Client: A lone tyrosine sits on a helix at my binding site on the putative oxidoreductase YxbG from Colletotrichum.

The target sequence is: MHPKDGDAEEGPADIWDKTFDINVKGVWYGSKHAVRSLRKHGKKKGSIINTASMGAVMAFTREMAIVHAREGFRFNTICPAPLNTPMLQDFLGNDEDQRFRREIHFPTGRFGEAIEQAQAAVFLASDESSFVNAHDLVVDGGLTKAYVTPDGPPTEPPRNLGKQ

My starting minibinder is: RRRRIHFADEDAEPFADALDDDDDDDDEVHLIPGPDLDDYIDDDDDTVIIIWTNPLEALAILSRLNFDDKTIFLVNPDDFDDDDFDDD

Predicted complex (target, then binder):
């Protein structure tokens, strides 16, 4: 089978399938390996934290959490929003208008930082979250729960249609 | 309690200097190959396994945070291939 370069049969659907295999199946087998390893070492307690950009990871994580709860294992997912990372900075370049158009949708007015996701991992790793299980911890500054308009007046439309 | 981070690159002399510490407490975030997890889990510590798709960035950030007495194993899901999907 050829790579995805230039073939219509290798279009966005094939890329989506590869993304699903890596991000979902990899997390599935990583979680399964973690359980096997914890059991092999006689652990009666453990916290497994998956990061997820896809709902399949969240659903799988919740199922694993229920199945393994009596073994003392907790499974939770951290669900990030777009983060201010070197990869995002490279994609946006120095285009401040494009960056602004993406930031305006956050209730906070800014992207999250990678350390803000990692601090959620500290909580889920700690005993302070001992009764948090099967949870999708959304760390997005409210992005997925909000319809936010910026302060101040809207820009003028490109033209006054029909009115004069 | 001090935190250590071990990178595979031992030729990085400035890194080696930053890690040259005679403290024997071991409070670590470990980036490990996923199939090798069995080799690193010990019997004494509470174990946390974090499965994260961007492990080098995650390692750098997590190493700056305090996980108290937890041992953190950071695993990249891309470490598993089709042969690892065979669960029998």
């Amino acid at each position: 089978m050829h790579p995805k370069d230039g073939d219509a049969e290798e279009g966005p659907a094939d890329i989506w399938d590869k993304t699903f295999d890596i991000n979902v199946k990899g997390v599935w087998y990583g979680s399964k390996h973690a359980v096997r390893s914890l059991r092999k070492h006689g652990k009666k307690k453990g916290s497994i934290i998956n990061t997820a950009s896809m709902g399949a990871v969240m659903a799988f994580t919740r199922e694993m959490a229920i199945v393994h709860a009596r073994e003392g294992f907790r499974f939770n997912t951290i669900c990030p929003a777009p983060l201010n990372t070197p990869m995002l900075q490279d994609f946006l370049g120095n285009d401040e208008d494009q960056r602004f158009r993406r930031e305006i949708h956050f209730p906070t007015g800014r992207f999250g930082e990678a350390i803000e996701q990692a601090q959620a991992a500290v909580f889920l790793a700690s005993d302070e979250s001992s009764f948090v299980n099967a949870h999708d911890l959304v760390v997005d500054g409210g992005l997925t729960k909000a319809y936010v308009t910026p302060d101040g007046p809207p820009t003028e439309p490109p033209r006054n249609l029909g009115k004069q | 309690r001090r935190r250590r981070i071990h990178f595979a690159d031992e030729d990085a002399e400035p890194f080696a200097d930053a890690l040259d510490d005679d403290d024997d407490d071991d409070d670590e975030v470990h980036l490990i190959p996923g199939p090798d997890l069995d080799d690193y889990i010990d019997d004494d510590d509470d174990t946390v396994i974090i499965i994260w798709t961007n492990p080098l960035e995650a390692l750098a950030i997590l190493s700056r945070l305090n996980f108290d007495d937890k041992t953190i194993f950071l695993v990249n899901p891309d470490d598993f291939d089709d042969d690892d999907f065979d669960d029998d």

Consultant: That is the target's Tyr29. The binder pairs its second strand with target residues 47 to 51 and covers helices on either side. All structures and binding effects here are presumably reasonable guesses from a prediction model, and none is measured. Each design makes replacements in the baseline, the best binder so far.

Client: Classify Asp38→His with Phe80→Gln: enhancing, neutral or detrimental?

Consultant: Strongly detrimental, by prediction, with no reliable pose. Binder Asp38 forms a salt bridge with target Lys40 and hydrogen bonds with Ser37 and His41. Phe80, in a loop, rests on target Tyr29, Gly30 and His33. Losing either the charge or the ring could be responsible.

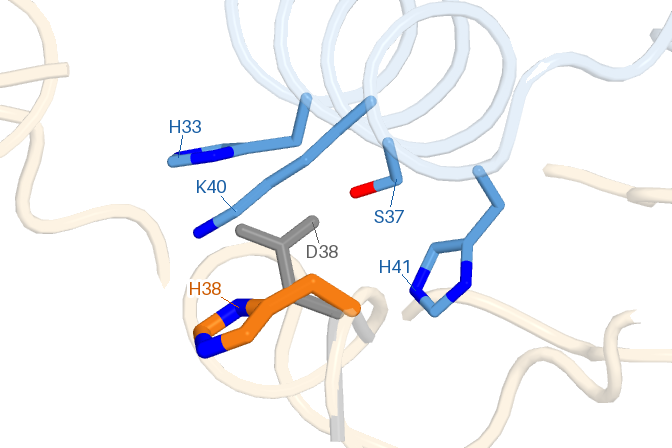
Asp38→His near target Ser37, Lys40 and His41, with the old side chain gray, the new orange and target residues blue. These views use one predicted model apiece and draw its polar contacts as dashes; only those that persist from model to model count as bonds in the text.

Client: Do Asp45→Ser and Lys70→Asp raise, lower or preserve binding?

Consultant: They lower predicted binding sharply, leaving placement uncertain. Binder Asp45 makes a backbone hydrogen bond with target Lys43. Lys70, although near target Lys45, pairs with Asp127, so reversing its charge plausibly turns attraction into repulsion.

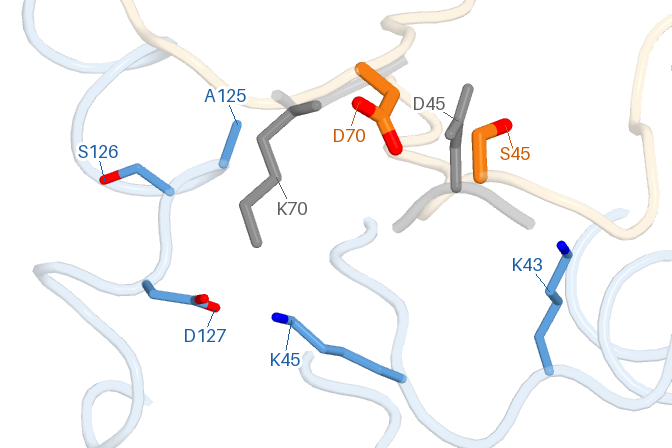
Lys70→Asp and Asp45→Ser near target Lys43, Lys45 and Asp127.

Client: I'm planning Leu37→Asn and Asp84→Asn. What happens?

Consultant: Predicted binding decreases steeply, and no dependable pose emerges. Helical Leu37 covers target His33, Ala34 and Ser37, whereas Asp84 only grazes Tyr29. The likelier cause is a polar amide replacing hydrophobic packing.

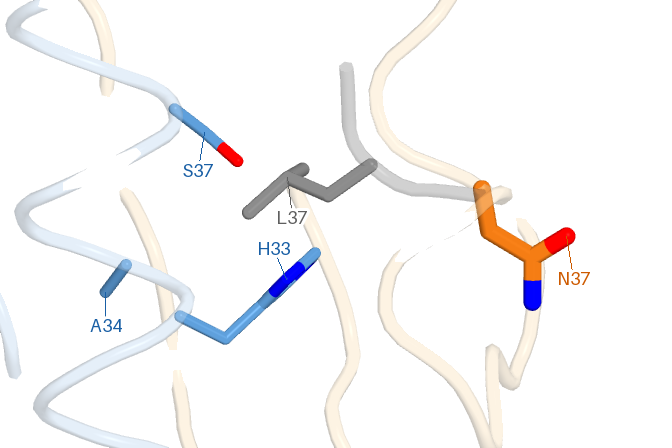
Leu37→Asn beside target His33, Ala34 and Ser37.

Client: Can I order Ile41→Phe with Asp78→Glu without losing binding?

Consultant: No, expect a large drop, with no trustworthy pose. Loop residue Ile41 fits against target Ser37 and His41, where a ring may be too bulky. Asp78 scarcely reaches target Ile22.

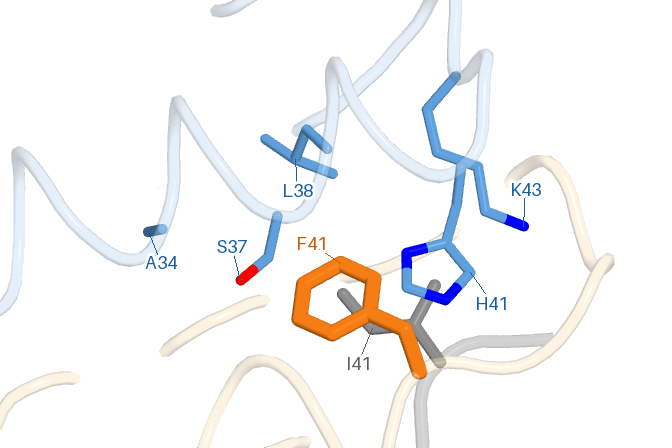
Ile41→Phe near target Ser37, Leu38 and His41.

Client: Does Leu37→Ile with Asp78→Ala retain less affinity?

Consultant: No, it is predicted to hold more, and becomes the baseline. Ile37 keeps target His33 and Ser37, though not Ala34, while Ala78 settles onto Ile22. Binder Asp38 also gains packing on target Lys40. Keeping 37 hydrophobic and removing a charge beside a greasy side chain both seem reasonable, but their contributions are inseparable.

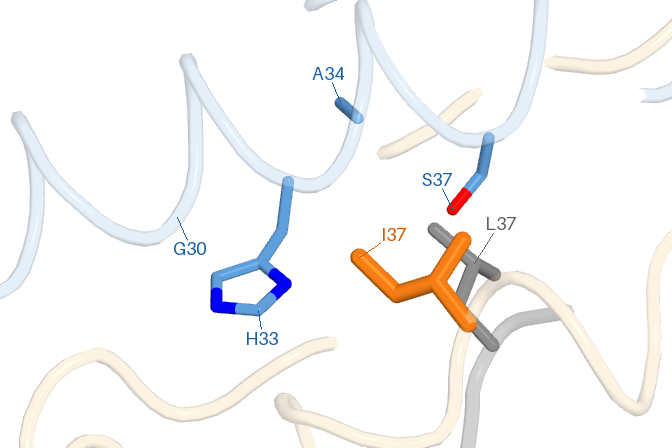
Leu37→Ile beside target His33, Ala34 and Ser37.

Client: Would Asp46→Pro with Phe85→Tyr bind less well?

Consultant: Yes, far less well in the model, which cannot place it reliably. Asp46 begins the pairing strand and forms a salt bridge with target Lys45. Proline removes that charge and may distort the strand. Tyrosine adds a hydroxyl where Phe85 meets target Lys25 and Tyr29.

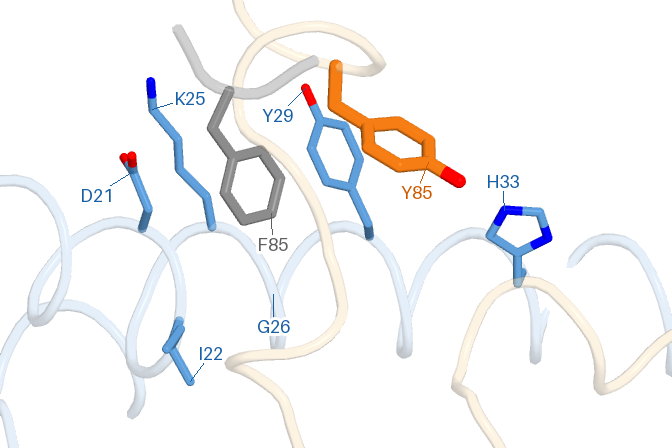
Phe85→Tyr, laid onto the earlier pose, near target Lys25 and Tyr29.

Client: How would you classify Phe80→Ile, Asp82→Ser and Phe85→Ser?

Consultant: Detrimental, as computed, and the pose shifts. Ile80 merely brushes target Gly26 and Gly30, giving up Tyr29 and His33. Ser85 loses the packing Phe85 had, and position 82 has no lasting contact either way. The rings probably help seat this loop.

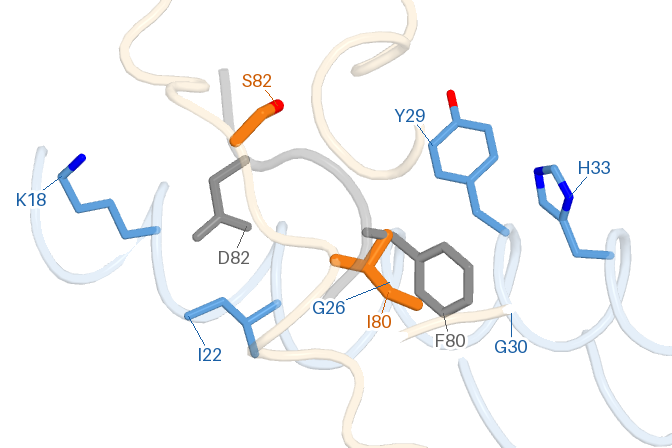
Phe80→Ile and Asp82→Ser near target Gly26, Tyr29, Gly30 and His33.

Client: Do Ile51→Gln, Leu56→Glu and Arg64→Leu raise, lower or preserve binding?

Consultant: They raise predicted binding, and all carry forward. Gln51 keeps the strand pairing and its packing on target Val27 and Gly30, adding hydrogen bonds to Ser31, Asn50 and the Val27 backbone. Its amide thus finds polar partners that isoleucine cannot use. On the third helix, Glu56 reaches target Thr85, where leucine had no steady partner. Arg64 only skimmed target Ile115, but Leu64 covers Ile115, Ala118, Gln119 and Val122, a largely hydrophobic patch. Any of these may contribute.

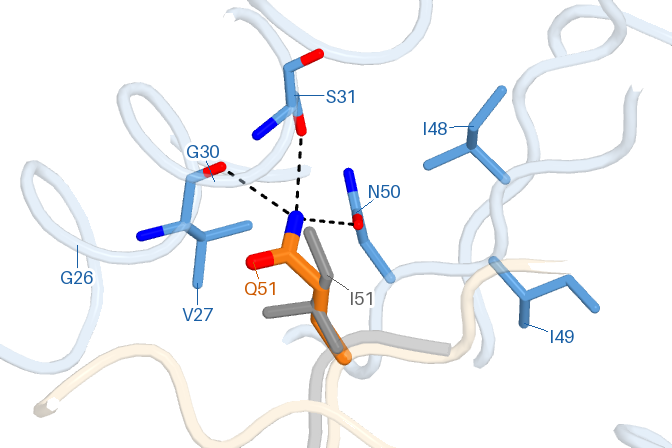
Ile51→Gln among target Val27, Gly30, Ser31 and Asn50.

Client: Suppose I introduce Glu56→Asp and Glu57→Ile?

Consultant: Predicted binding stays about level, so the baseline stands. Asp56 still meets target Thr85, and Ile57 still meets Leu83 and Gln117, suggesting the charge at 57 is dispensable.

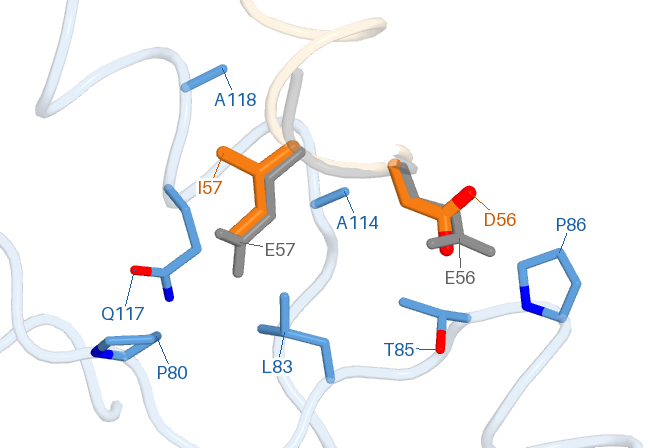
Glu57→Ile and Glu56→Asp near target Leu83, Thr85 and Gln117.

Client: Can I safely order Asp46→Trp with Ile61→Tyr?

Consultant: No, predicted binding drops heavily. Trp46 lies on target Lys45, Gly46 and Ser47 but forfeits the salt bridge. Tyr61 meets target Ala114 and Ile115 instead of Ala118 and Ala121, perhaps being too large for its old seat. The binder's loop also rearranges its hydrogen bonds to target Lys43.

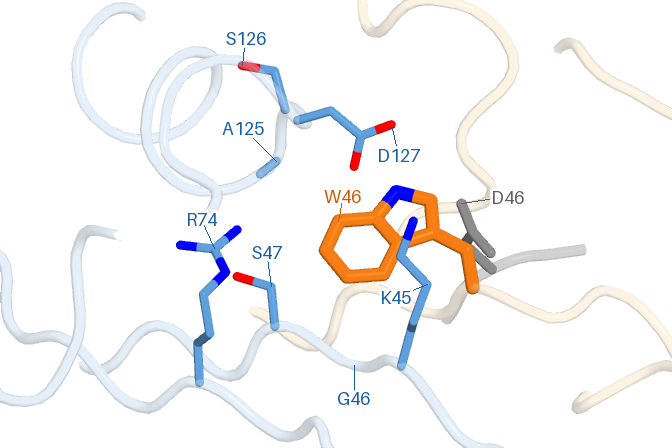
Asp46→Trp near target Lys45, Gly46 and Ser47.

Client: Does Phe67→Leu with Asp84→Ala retain less affinity?

Consultant: No, about the same by prediction, and neither is kept. Leu67 loses target Val122 but holds Ala125 and Ser126, so a smaller hydrophobic residue seems adequate in this loop. Position 84 hardly touches target Arg36 in either form.

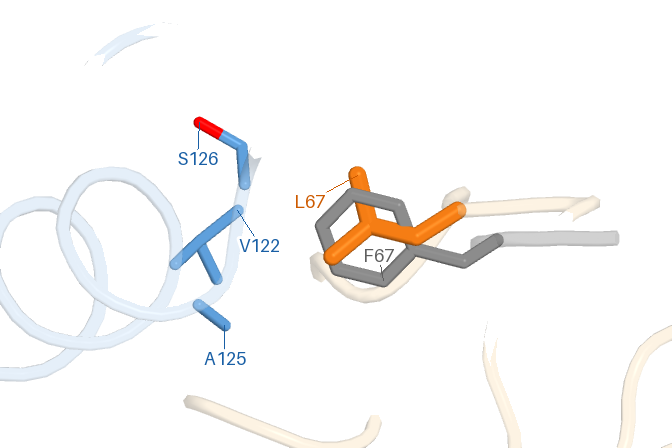
Phe67→Leu beside target Val122, Ala125 and Ser126.

Client: Would Ile49→Glu, Thr53→Ser and Glu57→Asp bind less well?

Consultant: Yes, much less well as modelled, without a credible pose. Ile49 sits mid-strand against target Ala34 and Ile48, so glutamate would probably bury a charge. Still, Thr53, lightly touching target Thr51, and Glu57, against Leu83 and Gln117, change too.

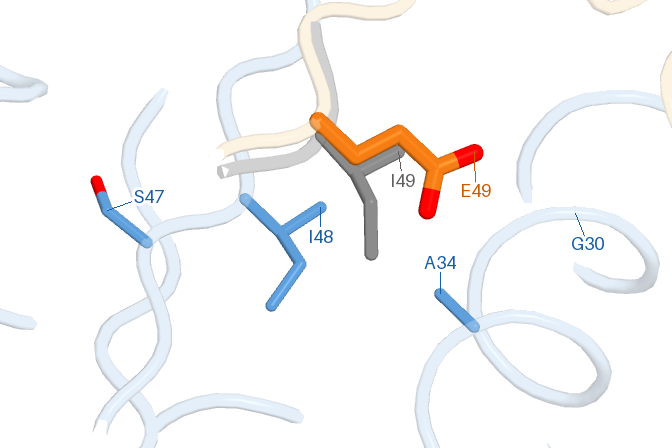
Ile49→Glu near target Ala34, Ser47 and Ile48.

Client: Is Pro35→Ser with Glu57→Val enhancing, neutral or detrimental?

Consultant: Enhancing, by prediction, and this becomes the baseline. Ser35 packs against target His33, replacing a backbone hydrogen bond. Val57 keeps target Gln117 and trades Leu83 for Ala114, while binder Ile37 picks up target Ala34. A compact nonpolar side chain may suit 57, but the design with isoleucine there was level, so serine may share the credit.

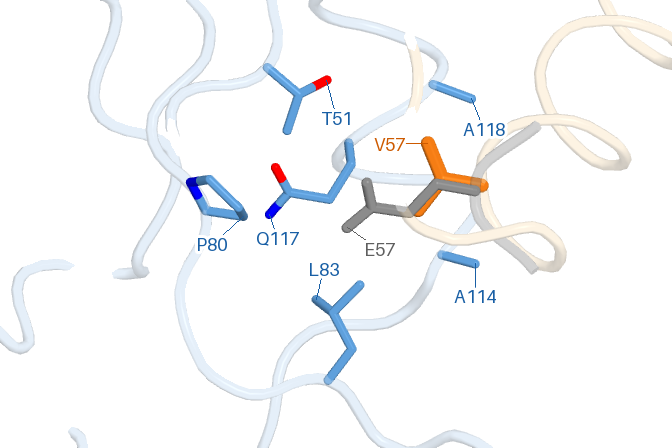
Glu57→Val near target Leu83, Ala114 and Gln117.

Client: Do Leu65→Met and Phe85→Leu raise, lower or preserve binding?

Consultant: They lower it in the prediction. Met65 sits more fully on target Val122 than leucine does. Leu85 leaves target His33, the partner of Phe85 in this baseline, for Tyr29 and Lys32. Losing that contact between rings may outweigh the new packing.

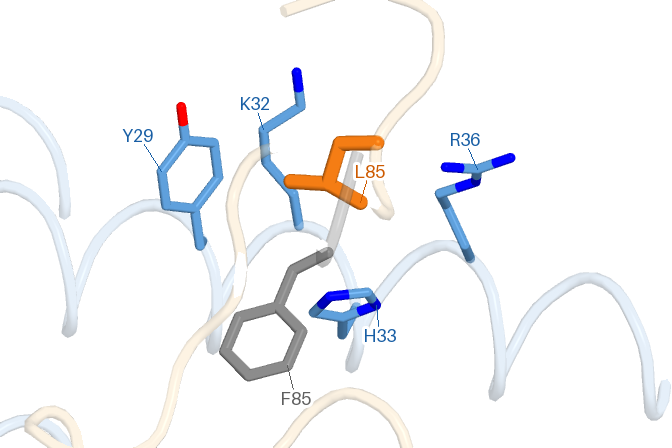
Phe85→Leu, with the old binder laid onto the new pose, near target Tyr29, Lys32 and His33.

Client: What happens with Ala60→Leu and Phe85→Leu?

Consultant: Predicted binding decreases. Leu60 meets target Ala114 and Ile115, just as alanine does. Leu85 touches target Tyr29, Lys32, His33 and Arg36, but binder Ser35 and Ile37 lose packing on that helix. Phe85→Leu is a suspect in both designs, though never tried alone.

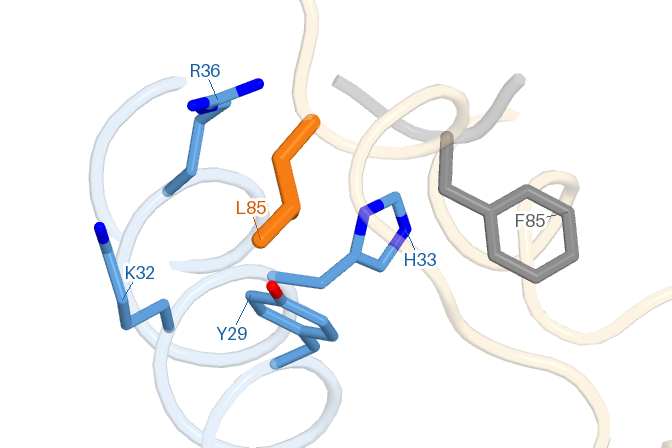
Phe85→Leu, with the old binder laid onto the new pose, near target Lys32, His33 and Arg36.

Client: Can I order Gly34→Ala with Asp82→Glu without losing binding?

Consultant: Yes, predicted binding holds roughly steady, and the baseline stays. Ala34's methyl rests on target Gly30 and His33, where glycine made only glancing contact with His33. Glu82 loses target Tyr29, so small changes may cancel.

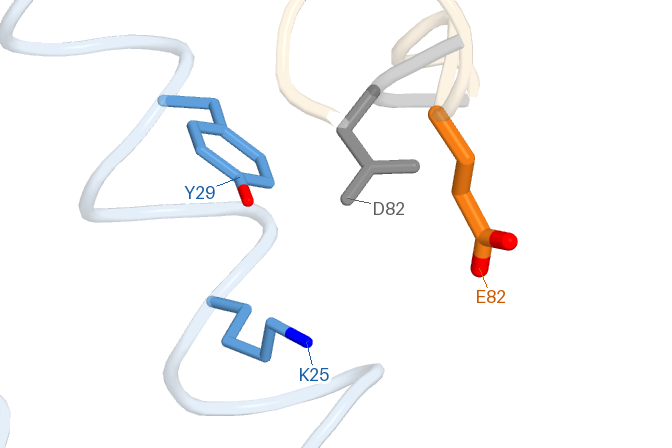
Asp82→Glu near target Lys25 and Tyr29.

Client: Which design is best overall?

Consultant: The one carrying Pro35→Ser, Leu37→Ile, Ile51→Gln, Leu56→Glu, Glu57→Val, Arg64→Leu and Asp78→Ala. It is predicted to bind far better than the start, with a confidently modelled interface.

Its sequence is: RRRRIHFADEDAEPFADALDDDDDDDDEVHLIPGSDIDDYIDDDDDTVIIQWTNPEVALAILSLLNFDDKTIFLVNPADFDDDDFDDD

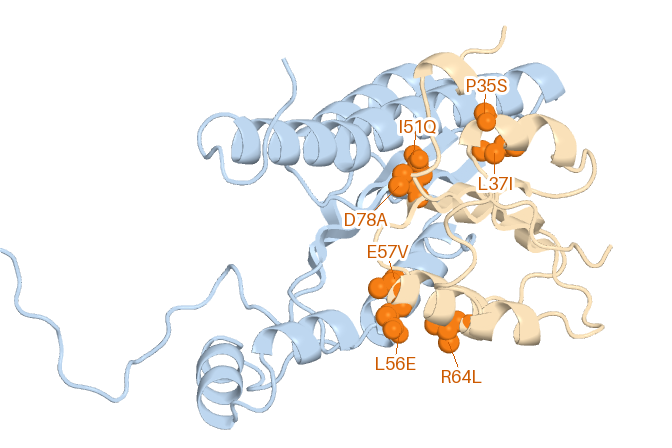
The final complex, with the target pale blue, the binder pale orange and changed side chains as orange spheres.

Client: What does this target want from a binder?

Consultant: Replacements always come in groups here, so individual roles are inferred. The predictions favor a strand paired with target Ser47, Ile49 and Thr51, carrying hydrophobic Ile49 and hydrogen-bonding Gln51. On one side, they favor binder Val57, Ala60, Ile61 and Leu64 along the target helix from Ala114 to Val122, with phenylalanine or leucine at 67. On the other, they favor aliphatic residues at binder 37 and 41, and phenylalanines at 80 and 85 around target Tyr29 and His33.

At the rim, they favor binder Asp38, Asp46 and Lys70 opposite target Lys40, Lys45 and Asp127. They argue against breaking those salt bridges, putting polar residues at binder 37 or 49, crowding 41 or 61 with rings, and replacing the phenylalanines at 80 and 85.